The target was a DUF3108 domain-containing protein from Xanthomonadaceae.

Target sequence: MLTLALALAPASARAQQATAATAPFIIEQTYWIKAGKELQFIGLFEKNRAPVLRARIKEGRAQWVRLTRPRFNADNEQWDLRVTIAWRDAESAVEPVSPTKAQLTTEQQIMDELIVERTEIPVHEWTASGDSAR

Starting minibinder sequence: MILEVPNVTALLVNYKSKKGTKWQITVIQVKAEDPKEPDKIYVYARNMRGSFVQLNIDTDAKTLDEGAELMKEAIDEFE

A model of the two together, with the target as the first chain:
Amino acid sequence: MLTLALALAPASARAQQATAATAPFIIEQTYWIKAGKELQFIGLFEKNRAPVLRARIKEGRAQWVRLTRPRFNADNEQWDLRVTIAWRDAESAVEPVSPTKAQLTTEQQIMDELIVERTEIPVHEWTASGDSAR
Amino acid sequence: MILEVPNVTALLVNYKSKKGTKWQITVIQVKAEDPKEPDKIYVYARNMRGSFVQLNIDTDAKTLDEGAELMKEAIDEFE
């Protein structure tokens, strides 16, 4: 009777797979907020948008989200808030379900009271010293 | 505007709909890992008055410009 004992000693190639992570697809969203509406907008974001983004992070679709504001006021063309989202990849940045017309109309009516304009662009992000993964 | 990372190219288009609403269209081309397979085109749009969610379309577009044109049609039909 032949007993077959297989010692599976996989090659060291597995270590290289850990280093092949795809660079994130980073989107920077810029908001111009109506005067005196900044806290109201941030509250809306934390109530309605941030939970969704936290879920995307838990799912592994997004790596991080950053909010930034200018430290000092400038002229009227200065943006008021940026939301930067590092999606795992470009496919992850595309939401799987479109909203209904009613949902968009309702959100637009709310936003008309709070913001002037928003834009977004994909960006590259790096640190000139080469040390931070931000 | 065209932005590239390895395997990904994006085209950004500003579009004013027939009803006068300003939209920003993002078209993303992801290069297939298998060179025999077609690249994947993703398209979404957000109006510039501030939806947190995006309008997207399922498309078989072959190029970035084709994706952008299909989204313009979808915006005008949506509105």

All structures, and every gain, loss or lack of change in binding, were estimated by computation rather than measured.

## Tyrosine at position 79

With the starting design as the template, the first mutant carried tyrosine in place of Glu79, the binder's terminal residue, which grazed target Lys101. Predicted binding was essentially unchanged. The tyrosine found no lasting partner on the target, and although the binder shifted, the mutation offered no advantage and was not kept.

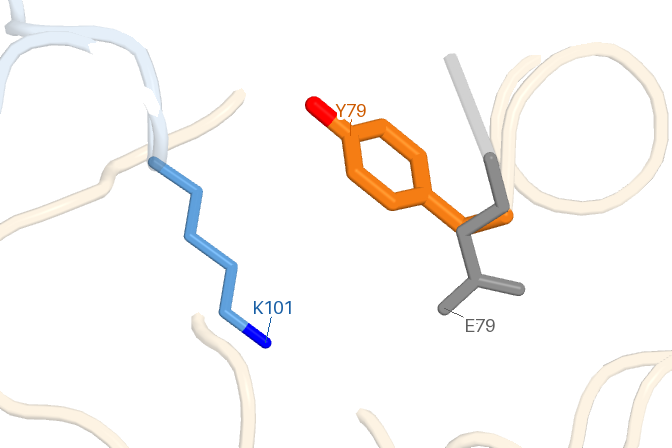
Tyrosine (orange) in place of binder Glu79 (gray), with target Lys101 (blue). In every panel, a dashed line is a polar contact in that particular model; the text follows the consensus of the predictions, so the two can differ.

## Alanine at position 44

Alanine was introduced in place of Tyr44, a fourth-strand residue that lay against target Val94 and hydrogen-bonded to target Glu120. The mutation was predicted to diminish binding. No reliable complex could be modelled, suggesting that the ring, its hydroxyl or both had helped to seat the binder.

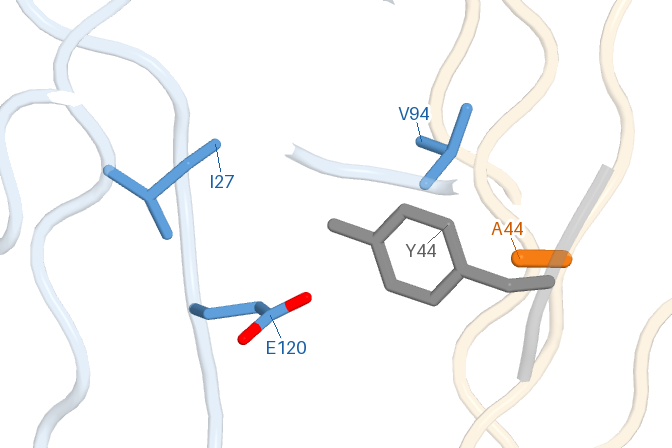
Alanine in place of binder Tyr44, with target Ile27, Val94 and Glu120.

## Valine at position 50

This mutant had valine in place of Gly50, a loop residue in light contact with target Glu107, Gln108, Met111, Ile115 and Arg118. Predicted binding diminished, and the binder could not be placed with confidence. A branched side chain may have crowded the site or disfavored a backbone conformation open to glycine.

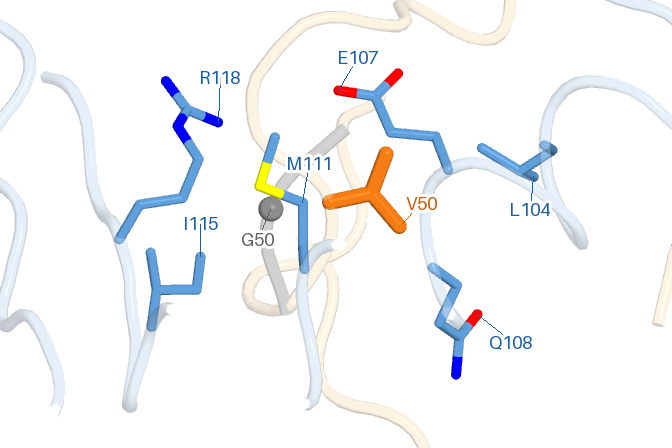
Valine in place of binder Gly50, with target Glu107, Gln108, Met111, Ile115 and Arg118.

## Isoleucine at position 49

In the same loop, isoleucine was tested in place of binder Arg49, which formed a salt bridge with target Asp112 and met target Gln108 through packing and a backbone hydrogen bond. The predicted effect was neutral, and the template was retained. Isoleucine rested against Asp112, while the backbone of binder Val53 gained a hydrogen bond to target Glu107, perhaps offsetting the lost interactions.

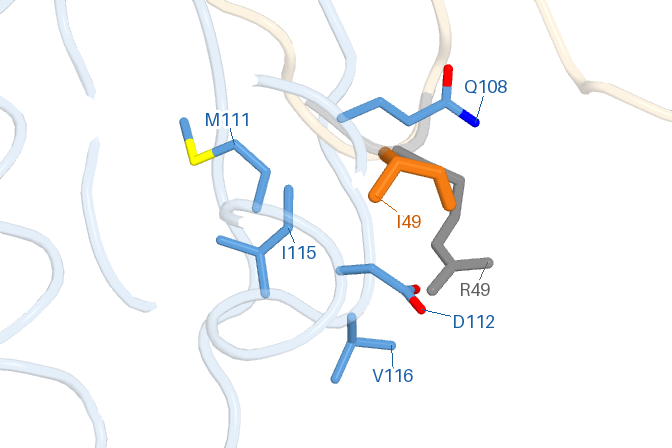
Isoleucine in place of binder Arg49, with target Gln108, Met111 and Asp112.

## Tryptophan at position 52

The next mutant carried tryptophan in place of Phe52. This loop phenylalanine sat among target Tyr31, Phe41, Leu44, Phe45, Arg49, Glu107 and Met111, with its backbone hydrogen-bonded to Glu107. Tryptophan was predicted to boost binding, and the mutant became the template.

In a shifted pose, the indole contacted target Asn48, Arg49, Leu104, Gln108 and Met111, and its backbone bonded to target Ser98. Binder Lys22 gained a salt bridge to target Glu117, while binder Arg49 lost its bridge to Asp112. The larger ring plausibly filled the space between the target's helices better.

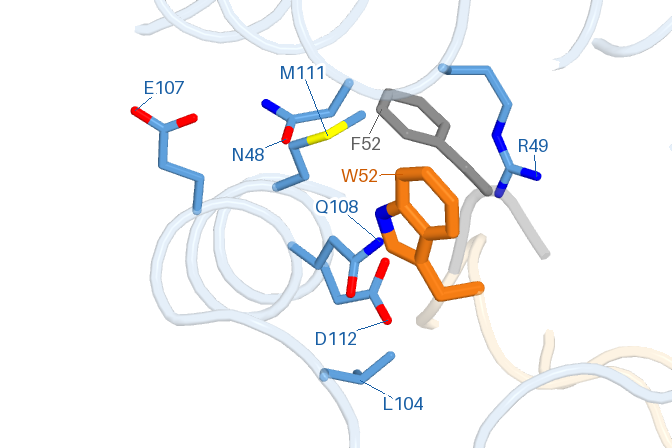
Tryptophan in place of binder Phe52, with target Asn48, Arg49, Leu104, Gln108 and Met111.

## Threonine at position 52

Threonine in place of Trp52 removed the indole that had reached target Asn48, Arg49, Leu104, Gln108 and Met111. Binding was predicted to diminish. The binder moved, and threonine touched only target Arg49 and Glu107, hydrogen-bonding to the latter. These polar contacts apparently could not replace a broad aromatic surface.

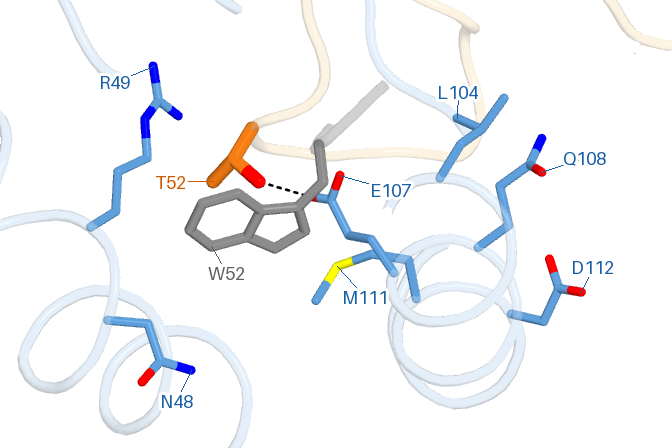
Threonine in place of binder Trp52, with target Arg49, Leu104, Glu107 and Met111.

## Phenylalanine at position 28

On the third strand, phenylalanine was put in place of Ile28, which leaned on target Phe25. This was predicted to diminish binding. The ring kept that partner and also reached target Ala90 and Val94, so its contacts did not explain the decline; touching more residues did not ensure a better fit.

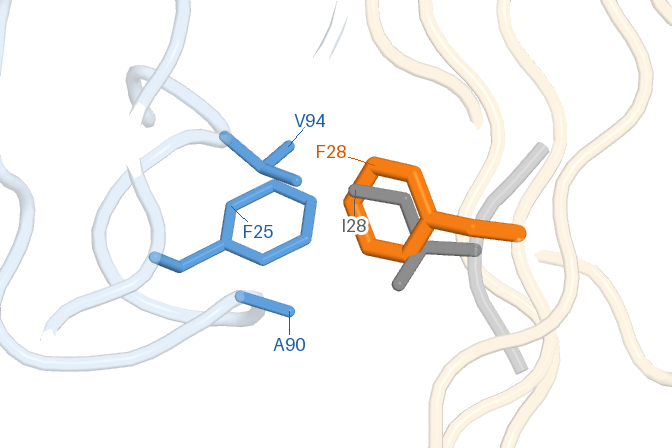
Phenylalanine in place of binder Ile28, with target Phe25, Ala90 and Val94.

## Glutamate at 12 and aspartate at 51

A double mutant combined glutamate in place of Leu12 with aspartate in place of Ser51. The second-strand leucine had packed against target Ile121 and Pro122, and the loop serine had hydrogen-bonded to target Arg49 and Asp112. Together the mutations were predicted to diminish binding greatly, and no dependable pose emerged. A charge on a nonpolar patch and repulsion near Asp112 were both plausible causes, but could not be separated.

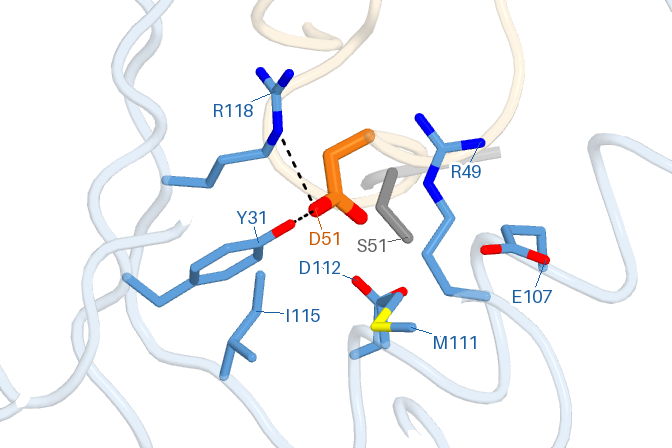
Aspartate in place of binder Ser51, with target Arg49, Glu107, Asp112 and Arg118.

## Leucine at position 46

Leucine was examined in place of Arg46, a fourth-strand residue that touched target Arg118 and lay near the like charges of both that residue and target Arg49. Predicted binding stayed about level, leaving the template unchanged. Leucine met target Glu120 in an altered pose, and binder Ser51 exchanged its hydrogen-bond partners for target Glu107. Any relief of repulsion may have been cancelled by this rearrangement.

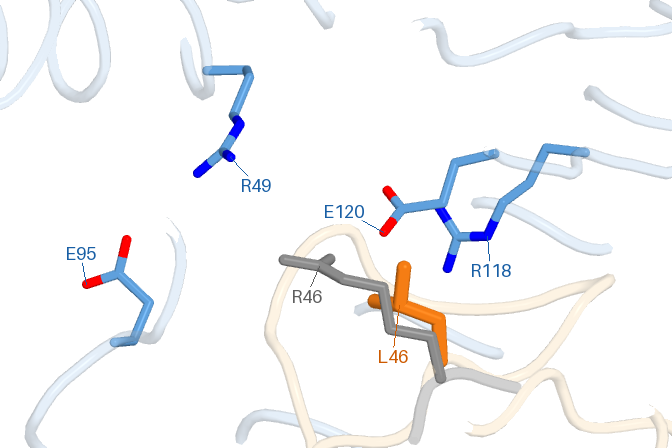
Leucine in place of binder Arg46, with target Arg49, Arg118 and Glu120.

## Phenylalanine at 1 and tyrosine at 51

Phenylalanine in place of Met1, which had no stable target contact, was paired with tyrosine in place of Ser51, the partner of target Arg49 and Asp112. The pair was predicted to diminish binding. Phe1 remained unengaged, whereas Tyr51 contacted target Leu44, Glu107 and Met111, and binder Trp52 left target Asn48, Leu104 and Gln108 for Tyr31 and Phe45. The adjacent rings may have competed for space, although neither mutation was tested alone.

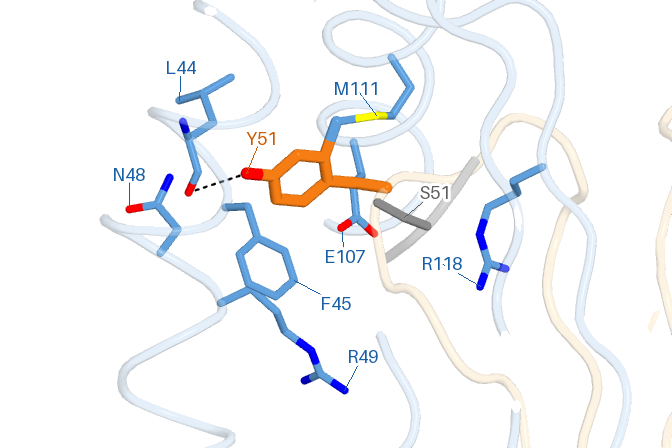
Tyrosine in place of binder Ser51, with target Leu44, Phe45, Glu107 and Met111.

## Tryptophan at position 48

This mutant had tryptophan in place of Met48, a loop residue that lay along target Glu117 and shared a backbone-to-backbone hydrogen bond with target Arg118. Diminished binding was predicted. The pose changed and tryptophan only brushed those two residues, suggesting that the rigid ring could not follow this target strand as flexible methionine had.

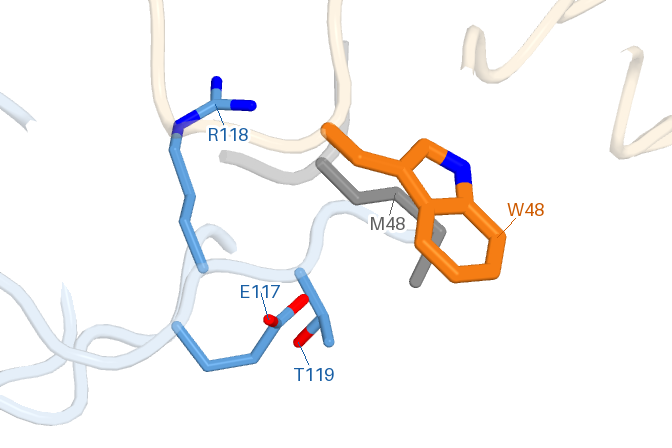
Tryptophan in place of binder Met48, with target Glu117, Arg118 and Thr119.

## Glycine at position 51

Glycine in place of Ser51 removed a hydroxyl bonded to target Asp112, at a position whose backbone engaged both Asp112 and target Arg49. The mutation was predicted to boost binding and was carried forward.

The glycine backbone bonded to target Glu107 and Arg118. As the pose shifted, binder Trp52 left target Asn48 and Leu104, settled against Phe41 and Leu44, and hydrogen-bonded to Tyr31. Glycine's small size and conformational freedom probably let the loop seat the indole more favorably, an advantage that aspartate and tyrosine would not share.

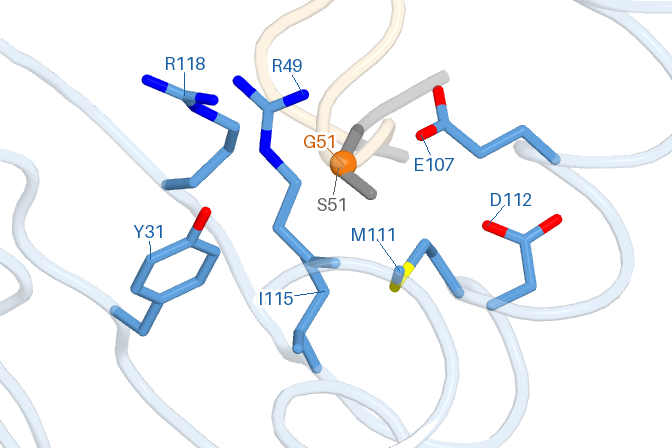
Glycine in place of binder Ser51, with target Arg49, Glu107, Asp112 and Arg118.

## Isoleucine at position 46

Isoleucine was introduced in place of Arg46, which in this template formed a salt bridge with target Glu120 but remained near target Arg49 and Arg118. A boost in binding was predicted, making this mutant the template.

Isoleucine packed along target Arg118, Thr119 and Glu120. The backbones of binder Asn47 and Gly50 gained hydrogen bonds to Arg118, and that of Gly51 to target Tyr31. A neutral, strand-favoring side chain may have let the loop close around Arg118. Because leucine had made little difference earlier, either isoleucine's shape or the presence of Gly51 probably mattered alongside charge removal.

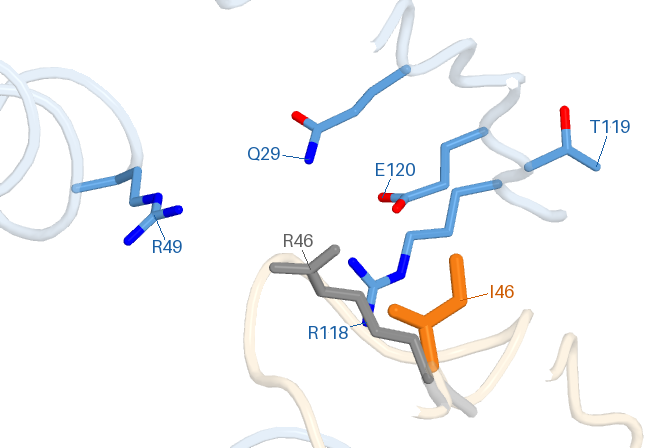
Isoleucine in place of binder Arg46, with target Arg49, Arg118, Thr119 and Glu120.

## Phenylalanine at position 52

Phenylalanine was restored in place of Trp52, which now lay among target Phe41, Leu44, Phe45, Arg49 and Met111 and bonded through its backbone to Glu107. The reversion was predicted to diminish binding sharply. The smaller ring lost the first three partners and moved toward target Leu104 and Gln108, while binder Gly51 lost its bonds to target Tyr31 and Glu107. The indole thus appeared to hold the surrounding loop in position.

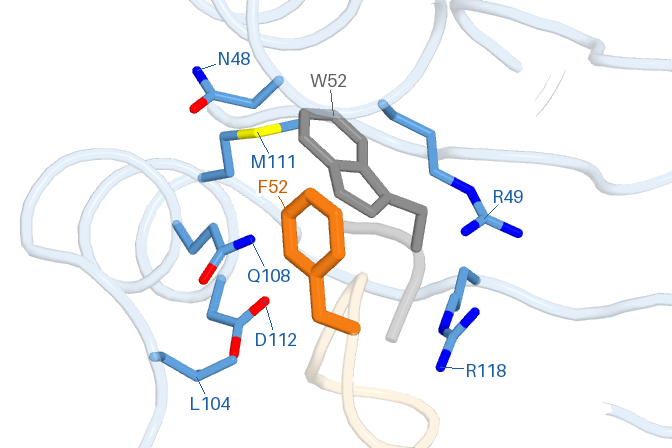
Phenylalanine in place of binder Trp52, with target Arg49, Leu104, Gln108 and Met111.

## Glutamate at position 3

On the first strand, glutamate was tested in place of Leu3, which had no persistent contact with the target. No appreciable change in binding was predicted, and the mutation was set aside. Glutamate merely skimmed target His124, consistent with a peripheral position able to tolerate charge.

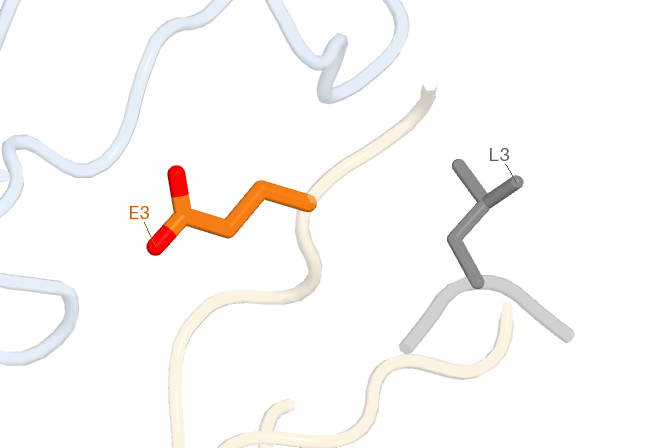
Glutamate in place of binder Leu3, with the old binder overlaid on the new pose and no target residue near enough to draw.

## Phenylalanine at position 49

Phenylalanine was put in place of binder Arg49, which paired with target Asp112 while lying near the like charge of target Lys34. Predicted binding diminished markedly. The ring lay against target Glu117, the salt bridge disappeared, and binder Gly51 lost its bonds to target Tyr31 and Glu107. Since an earlier template had tolerated isoleucine here, the cause may have been the ring's bulk or a greater reliance of the remodelled loop on the salt bridge.

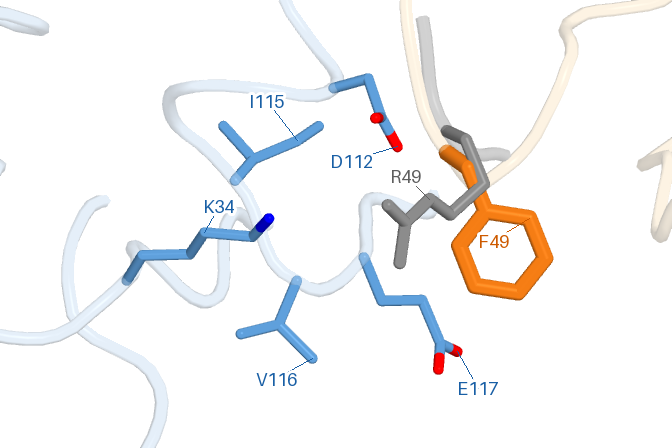
Phenylalanine in place of binder Arg49, with target Lys34, Asp112 and Glu117.

## Phenylalanine at positions 5 and 53

This mutant carried phenylalanine in place of both Val5 and Val53. Val5, on the first strand, had touched target His124; Val53, in the loop, had contacted target Pro99, Leu104 and Glu107, with backbone bonds to Glu107 and Arg118. The combination was predicted to boost binding, and both mutations entered the template.

All these contacts persisted, while Phe5 added target Phe25, Pro122 and Val123, and Phe53 added target Gln103. Binder Val8 also met target Ala90. The larger rings probably buried more nonpolar surface, although their separate contributions were unknown.

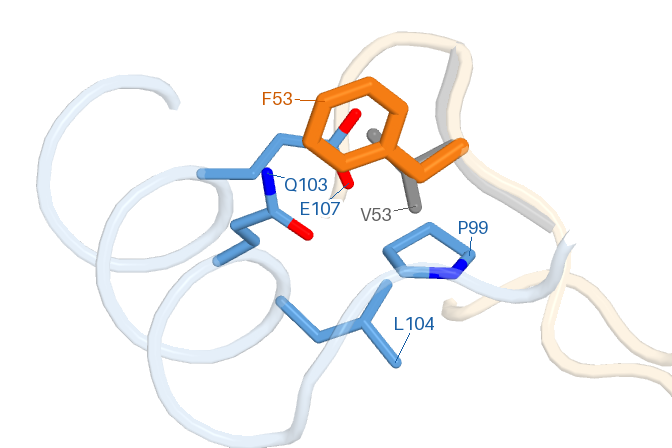
Phenylalanine in place of binder Val53, with target Pro99, Gln103, Leu104 and Glu107.

## Tyrosine at position 78

In the binder's helix, tyrosine was examined in place of Phe78, which rested on target Lys101 and Leu104 and made a backbone hydrogen bond to Lys101. Binding was predicted to remain much the same, so phenylalanine stayed. Tyrosine reproduced these contacts, and its hydroxyl apparently added nothing.

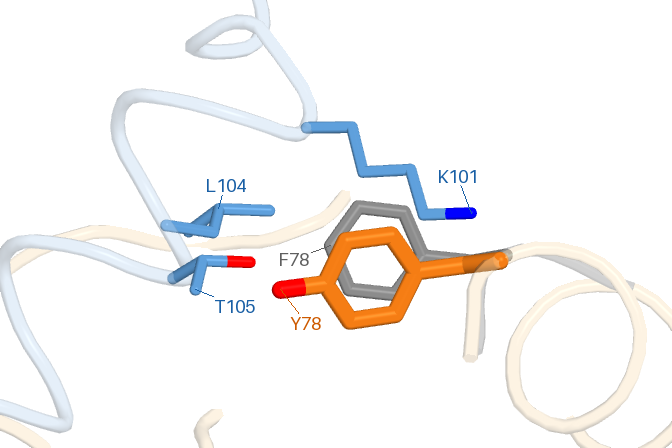
Tyrosine in place of binder Phe78, with target Lys101, Leu104 and Thr105.

## The best design and the target's preferences

The best design carried phenylalanine in place of Val5 and Val53, isoleucine in place of Arg46, glycine in place of Ser51 and tryptophan in place of Phe52. Together these mutations were predicted to boost binding greatly over the start, with a confidently modelled interface.

Final sequence: MILEFPNVTALLVNYKSKKGTKWQITVIQVKAEDPKEPDKIYVYAINMRGGWFQLNIDTDAKTLDEGAELMKEAIDEFE

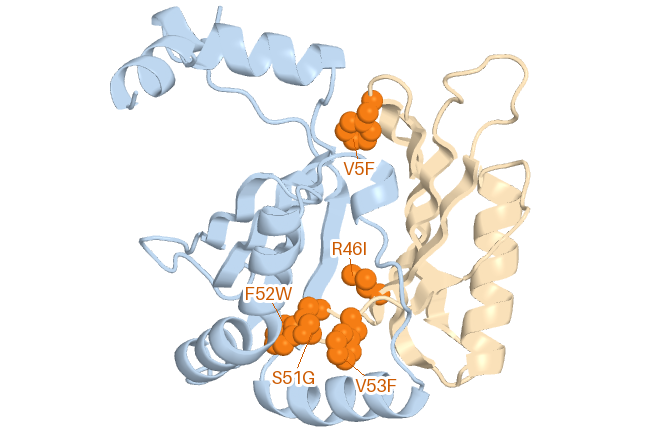
The final complex, with the target pale blue, the binder pale orange and side chains differing from the start as orange spheres.

The predictions favored an interface centered on the binder loop from positions 48 to 54. Tryptophan at 52 suited the hydrophobic site formed by target Phe41, Leu44, Phe45 and Met111, while glycines at 50 and 51 offered backbone hydrogen bonds, both to target Arg118 and the latter also to Tyr31 and Glu107. Flexible methionine was preferred at 48, and arginine at 49 paired with target Asp112.

On the binder's strands, the predictions favored isoleucine at 46 beside target Arg118, tyrosine at 44 against Val94 and Glu120, and isoleucine at 28 against Phe25, with leucine at 12 covering Ile121 and Pro122. Phenylalanines at binder positions 5 and 53 were favored as a pair, whereas the mutations at 3, 78 and 79 mattered little. The models argued against smaller side chains at 44 or 52, valine at 50, and the aromatic replacements tried at 28, 48 and 49. On the weaker evidence of double mutants, they also discouraged glutamate at 12 and aspartate or tyrosine at 51.